Designing a minibinder for a UspA family nucleotide-binding protein

How can a small protein grip a surface that mixes exposed backbone, greasy side chains and charge? That is the problem posed by this site on a nucleotide-binding protein of the UspA family, where a strand lies beside a helix amid several arginines. Nothing here has been made or assayed: all structures and binding effects are computed.

Target sequence: MYSDVLMPTDGSRSANGALRHVIEIASQWDATLHVLYVVDTRLARSGPLLETLRDEGRRAVRDVEVAGTQAGLTVVTEVTEGTPHEVILDYASGHGVDMIVMGTHGRTGLDRVVIGSVAERVVRQSPVPVLTVRFREP

Starting binder, 90 residues: DDYVLELVKELFPVLRKILKNSEEPVEYTIYFPKEYQFKDEGKPGWAAYEFSFVKPGGKKAKARVIVFFDDDDRFFIKFEIIDIEEEEEE

The predicted pose of the binder on its target:
Amino acid sequence: MYSDVLMPTDGSRSANGALRHVIEIASQWDATLHVLYVVDTRLARSGPLLETLRDEGRRAVRDVEVAGTQAGLTVVTEVTEGTPHEVILDYASGHGVDMIVMGTHGRTGLDRVVIGSVAERVVRQSPVPVLTVRFREP
Amino acid sequence: DDYVLELVKELFPVLRKILKNSEEPVEYTIYFPKEYQFKDEGKPGWAAYEFSFVKPGGKKAKARVIVFFDDDDRFFIKFEIIDIEEEEEE
């Protein structure tokens, strides 16, 4: 039914918080977990900052790969440069992804409806269902 | 051709299992591509399904499955867990 699940990550707390949830979902469906880190070229186009972001990306997807593999999943990782929502949507289409799972966090804390701009763009344009996992602050 | 309902049936047991074992307040929302239609006659912004259960540690909780429509006629389904003791706190 659902064979391929995509988890975009930027290494943030909200992305990391969603990891446990996405692993459980993928495990129940015996799905392949795709882990995608997007190096946002709107933030860094070249130079030492770009290299740092690339290194962070490789580390982030490896951490998820380790966790997913320890849970018995087939994990595919990728670090890609570009505009995050475009890269995410292109990946989902190009790899036959059946669902996108994104962690979100209320950045204002009191605004009960804060979805990051990347997630909102993905939700609006996704060819597949998008599941958001939101951690509410007390 | 009720793809929305099939997804809910496949996903709900998994999310329920996760939520029953979670200590943290977490909310799931499923957004569907606009081409998918929701067959249920449920009204936007109201609970379509609701059930109660007991979390680890004995606290009562309630799960809701809520259907919403936004201004662009995109609909989505939200799964949320509400701790009953927290809602009764004076």
């Amino acid at each position: 039914m659902y064979s391929d699940v995509l988890m975009p990550t930027d290494g943030s707390r909200s992305a990391n918080g969603a990891l446990r949830h996405v692993i459980e979902i993928a495990s129940q469906w015996d799905a392949t977990l795709h882990v995608l880190y997007v190096v946002d070229t709107r933030l860094a186009r070249s130079g030492p900052l770009l290299e740092t972001l690339r290194d962070e990306g490789r580390r982030a997807v490896r951490d998820v790969e380790v966790a997913g593999t320890q849970a018995g999943l087939t994990v595919v990782t990728e670090v890609t440069e570009g505009t995050p929502h475009e890269v995410i949507l292109d990946y989902a289409s190009g790899h036959g992804v059946d669902m996108i799972v994104m962690g979100t966090h209320g950045r204002t804390g009191l605004d009960r409806v804060v979805i990051g701009s990347v997630a909102e763009r993905v939700v609006r344009q996704s060819p597949v269902p998008v599941l958001t996992v939101r951690f509410r602050e007390p | 051709d009720d793809y929305v309902l099939e997804l809910v049936k496949e996903l709900f047991p998994v999310l329920r299992k996760i939520l029953k074992n979670s200590e943290e307040p977490v909310e799931y929302t499923i957004y569907f591509p606009k081409e998918y239609q929701f067959k249920d006659e449920g009204k936007p912004g109201w609970a379509a399904y609701e059930f109660s259960f007991v979390k680890p540690g004995g606290k009562k909780a309630k799960a809701r499955v809520i259907v919403f429509f936004d201004d662009d006629d995109r609909f989505f389904i939200k799964f949320e867990i509400i701790d009953i003791e927290e809602e009764e706190e004076e």

The binder's first strand pairs with target residues V130 to R136, while its first helix lies against target H21, E24, I25, Q28 and W29. Each trial mutates the best design so far and is compared with it. Mutations are always in the binder, and target residues are labelled as such.

Trial 1. Binder I18 rests against target H21 and E24, and binder R74 lies against target R124 despite their shared positive charge. What does I18Y+R74E do? Result: The pair is expected to reduce affinity and is dropped. The model no longer places the binder reliably. Tyrosine may be too bulky for the space at 18, but the two mutations cannot be judged separately.

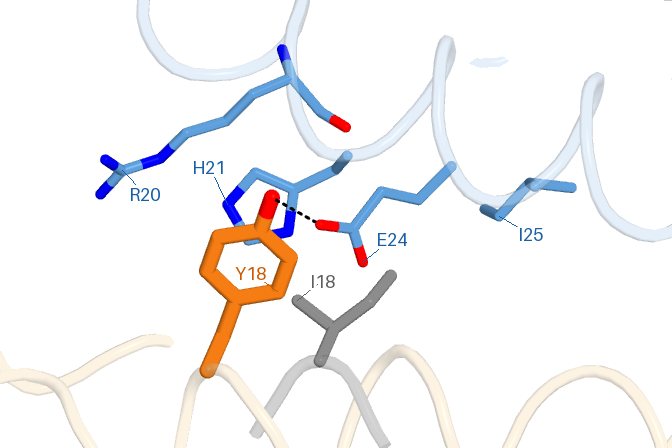
I18Y near target R20, H21, E24 and I25, with the old side chain gray, the new one orange and target residues blue. Throughout, dashed lines are the polar contacts of just the one model drawn; the description keeps to bonds found in a majority of the models.

Trial 2. Binder T29 forms a backbone hydrogen bond with target T132. How does T29M fare? Result: Predicted affinity is essentially unchanged, so T29 stays. Methionine makes the same bond, which suggests that this position contributes mainly through its backbone.

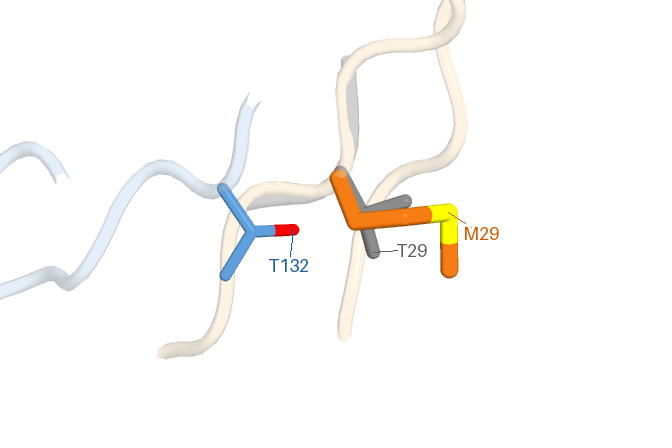
T29M beside target T132.

Trial 3. Binder E10 has a backbone hydrogen bond to target W29, T29 pairs with target T132, and P33 nestles against target P127, V128 and P129. What follows from E10M+T29I+P33L? Result: This variant is expected to be a much weaker binder and is discarded. No dependable binding mode emerges. Leucine might fit the target's loop poorly, though any of the mutations could be responsible.

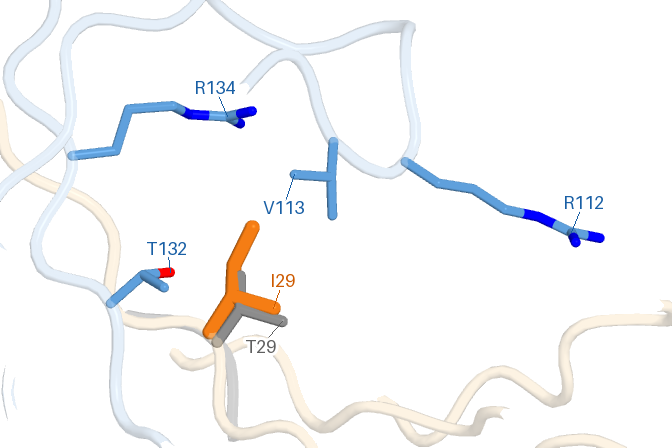
T29I with target R112, V113, T132 and R134.

Trial 4. Binder L15 only grazes target I25, and R74 still sits against target R124. Does L15M+R74L matter? Result: Affinity is expected to stay about level, and neither mutation is kept. M15 brushes target L131, L74 lies against target R124, and binder E27 adds packing against target R134. Removing the neighboring positive charge brings no evident gain, so that repulsion may be mild.

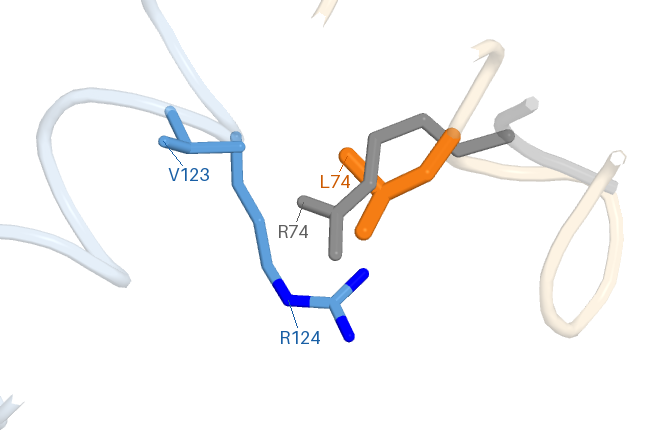
R74L next to target V123 and R124.

Trial 5. Binder K17 forms a salt bridge with target E24, and P33 contacts the target's P127 to P129 loop. What happens with K17L+P33G? Result: The variant is predicted to bind about as well and is set aside. The binder shifts, with L17 meeting target E24, I25 and Q28, and G33 just reaching target S126. Binder L7 leaves target Y2, M99 and P129, while binder P13 and N21 find new contacts along the target helix. Gains and losses appear to cancel.

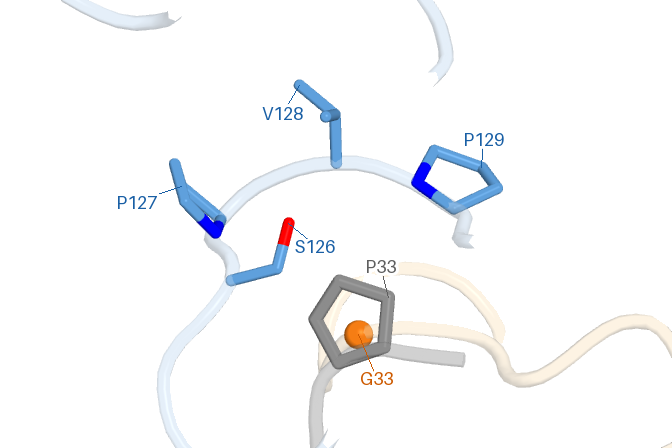
P33G beside target S126, P127, V128 and P129.

Trial 6. Binder V26 touches target H21 and F135, E27 holds target R134 by a backbone hydrogen bond and a salt bridge, and P33 meets the target's loop. What is the effect of V26I+E27A+P33A? Result: The combination is expected to reduce affinity sharply and is rejected. The binder's position becomes uncertain. Alanine cannot make the salt bridge, a plausible cost that this trial does not isolate.

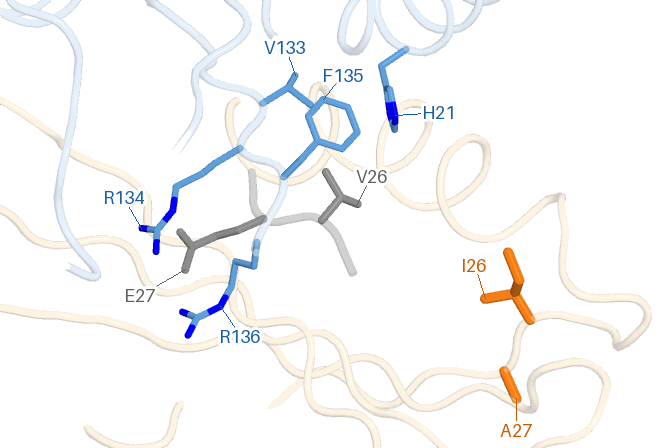
E27A and V26I, with the variant laid onto the earlier design's pose, near target H21, R134, F135 and R136.

Trial 7. Binder L7 contacts target Y2, M99 and P129, V14 contacts target E24, I25 and Q28, and Y36 skims target P127. How does L7I+V14K+Y36V compare? Result: No real change in affinity is expected, and the starting design remains the best so far. I7 and V36 make no lasting contact, and the binder's K17 salt bridge disappears. K14 may compensate by lying along target Q28 and W29 and hydrogen bonding to the Q28 backbone.

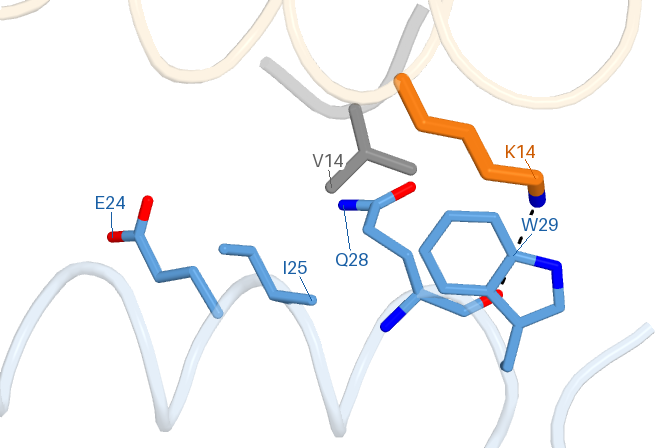
V14K among target E24, I25, Q28 and W29.

Trial 8. Binder Y28 hydrogen bonds to target H21 and fits against it and target L131 and V133. What does Y28K do? Result: A far weaker binder is expected, so Y28 stays. This mutation alone leaves the model without a credible complex. A flexible, charged lysine probably cannot replace a ring that covers hydrophobic surface while offering a hydroxyl to histidine.

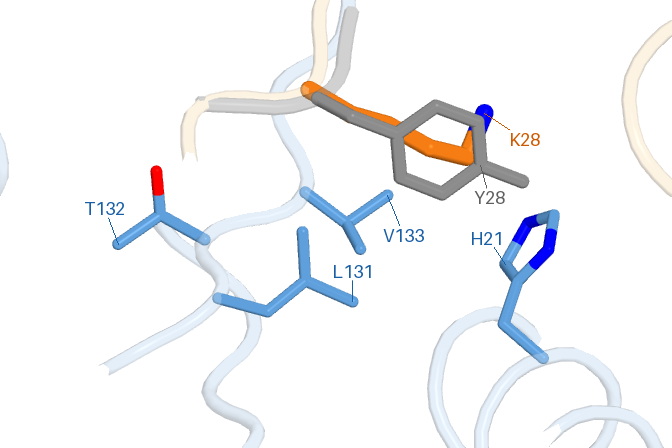
Y28K with target H21, L131, T132 and V133.

Trial 9. Binder Y3 lightly touches target Y2, P25 makes a backbone hydrogen bond with target R136, and D73 has no persistent contact. What comes of Y3E+P25L+D73G? Result: These mutations are expected to enhance affinity, and all are carried forward. L25 keeps the backbone bond and adds packing against target R136 and P138, while E3 and G73 make no stable contact. Binder E10 also gains a hydrogen bond to target W29. The leucine is a plausible contributor, but it is not tested alone.

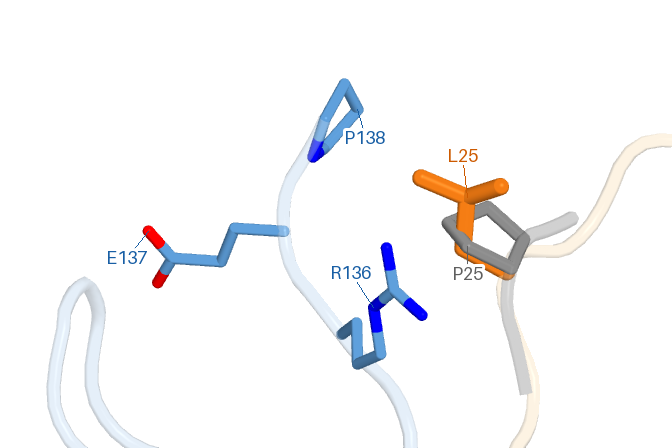
P25L beside target R136, E137 and P138.

Trial 10. Binder L11 sits against target I25 and W29, and the binder's own E24 touches target F135. How does L11V+E24R fare? Result: Affinity is expected to fall, and the pair is dropped. V11 keeps target W29 but loses I25, R24 finds no regular partner, and binder L7 and E10 lose contacts with target W29. Valine may be too short, and arginine may be unwelcome on an arginine-rich surface.

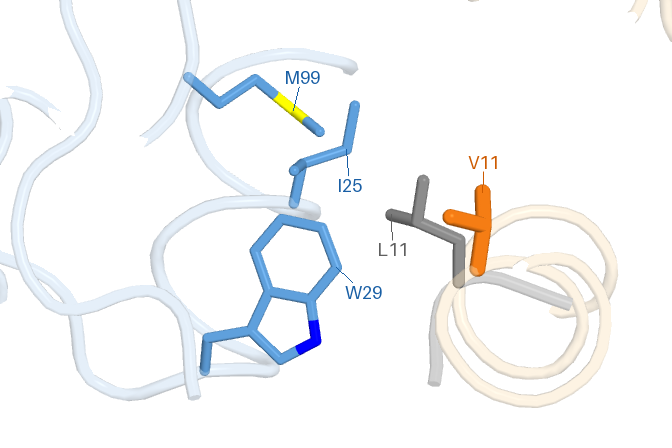
L11V near target I25, W29 and M99.

Trial 11. Binder E27 now lies against target R134 and R136, forming salt bridges with both and a backbone bond with R134. What does E27D change? Result: The variant is expected to be a stronger binder and becomes the best design so far. Aspartate retains the salt bridges and the backbone bond. Since no contact is added, the reason is unclear, though a shorter side chain may give up less freedom on binding.

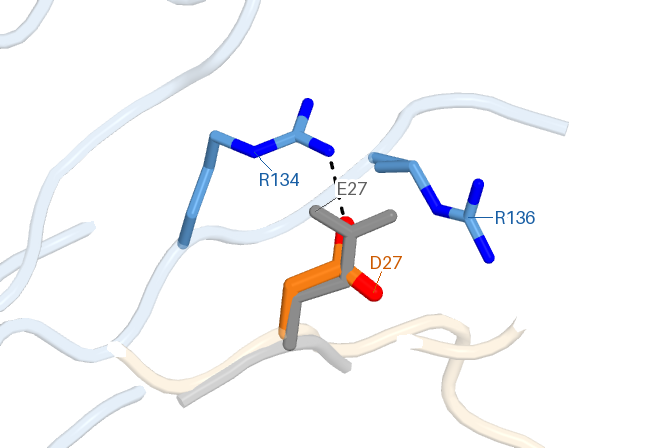
E27D with target R134 and R136.

Trial 12. Binder E10 touches and hydrogen bonds to target W29, while V14 rests on target E24, I25 and Q28. What about E10D+V14I? Result: Together they are expected to enhance affinity, and both are kept. I14 holds valine's contacts and also reaches target W29, which D10 now only brushes. The larger hydrophobic side chain may outweigh the lost hydrogen bond, although neither mutation is isolated.

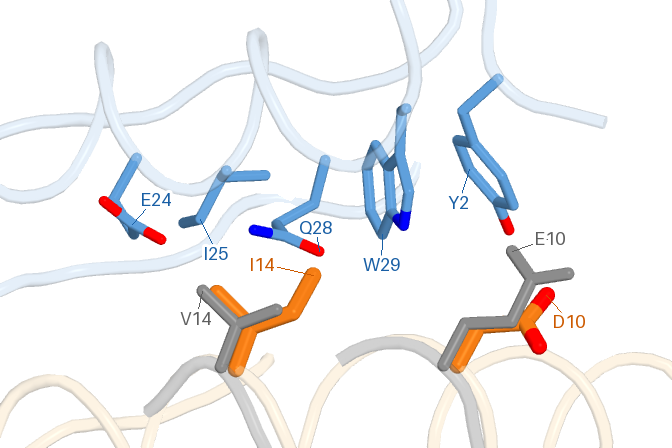
V14I and E10D near target Y2, E24, I25, Q28 and W29.

Trial 13. Binder V26 lies against the rings of target H21 and F135. What is the effect of V26D? Result: It is expected to reduce affinity greatly and is not adopted. D26 still touches target F135 and hydrogen bonds to target H21, but binder E24 loses its own bond to that histidine. One bond merely replaces another, and stripping water from a carboxylate beside phenylalanine is probably costly.

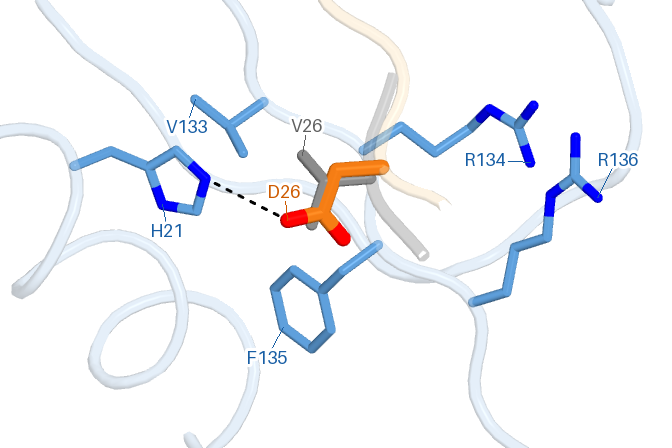
V26D with target H21, V133, R134, F135 and R136.

Trial 14. Binder I81, in the fourth strand, makes a backbone hydrogen bond to target R136. How does I81P compare? Result: A weaker binder is expected, and I81 is retained. The bond survives, but binder K78 now lies near the similarly charged target R134. Proline lacks an amide hydrogen and may distort the binder's sheet.

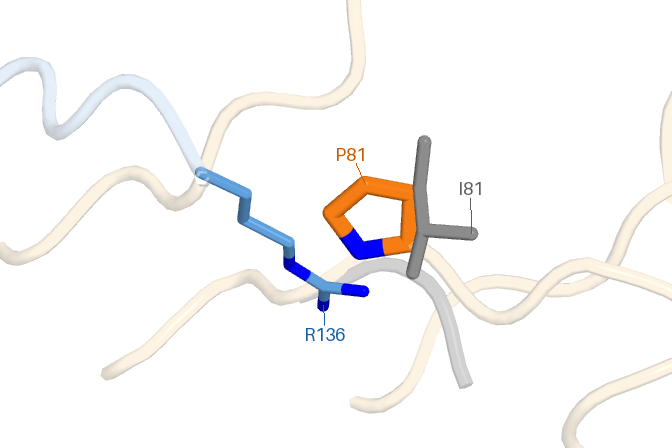
I81P beside target R136.

Trial 15. Binder L11 contacts target I25 and W29, K17 pairs with target E24, and R74 lies against target R124 and hydrogen bonds to the backbone of target V123 and R124. What does L11V+K17E+R74N do? Result: A large drop in affinity is expected, so the variant is abandoned. V11 again loses target I25, E17 and N74 disengage, and binder V26 leaves target H21. The K17 salt bridge was dispensable in trials 5 and 7, so repulsion from target E24 or the accumulated losses may explain this better.

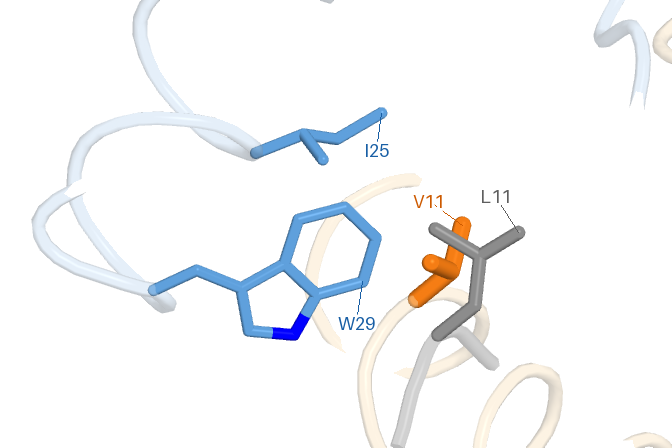
L11V next to target I25 and W29.

Trial 16. Binder L11 meets target I25 and W29, I18 meets target H21 and E24, and Y36 grazes target P129. What follows from L11I+I18L+Y36A? Result: This set is expected to reduce affinity and is not kept. I11 trades target I25 for M99, L18 keeps the same partners, and A36 makes no consistent contact. Binder E24 also loses its bond to target H21. Leucine's shape may be what reaches target I25, though position 11 never changes alone.

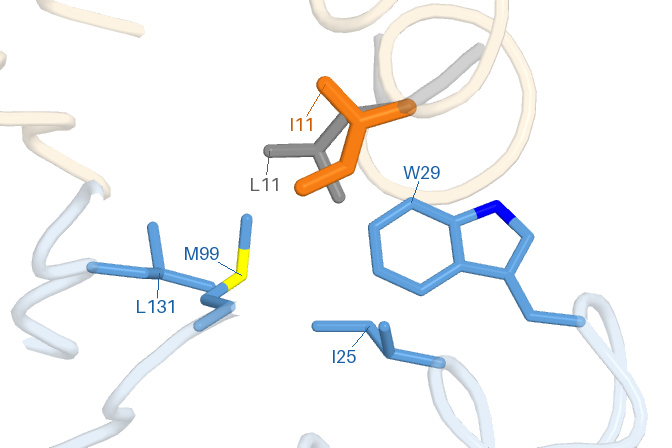
L11I among target I25, W29, M99 and L131.

The best design overall comes from trial 12 and carries Y3E+E10D+V14I+P25L+E27D+D73G. It is expected to be a much stronger binder than the start, and its interface is modelled with confidence.

Final binder: DDEVLELVKDLFPILRKILKNSEELVDYTIYFPKEYQFKDEGKPGWAAYEFSFVKPGGKKAKARVIVFFDDDGRFFIKFEIIDIEEEEEE

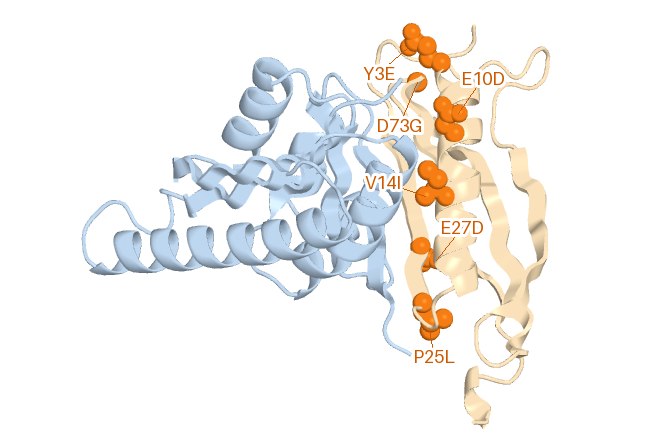
The final complex, with the target pale blue, the binder pale orange and side chains that differ from the start as orange spheres.

What does this target want? The predictions favor a binder strand that pairs with target V130 to R136 through the backbone of positions 25, 27, 29 and 31. Single mutations give the clearest side-chain preferences: tyrosine at 28 against target H21, L131 and V133, nonpolar valine at 26 beside target F135, and aspartate over glutamate at 27 for target R134 and R136. Position 29 accepts either threonine or methionine.

With less certainty, because the mutations come in groups, the predictions favor leucine at 11 and isoleucine at 14 over target I25 and W29, isoleucine at 18 by target H21, and leucine at 25 along target R136. Around this core, binder K17, E24, D72 and K78 form modelled salt bridges with target E24, R20, R124 and D111, respectively.

The predictions argue against lysine at 28, aspartate at 26 and proline at 81, and more tentatively against β-branched residues at 11 and an acid at 17.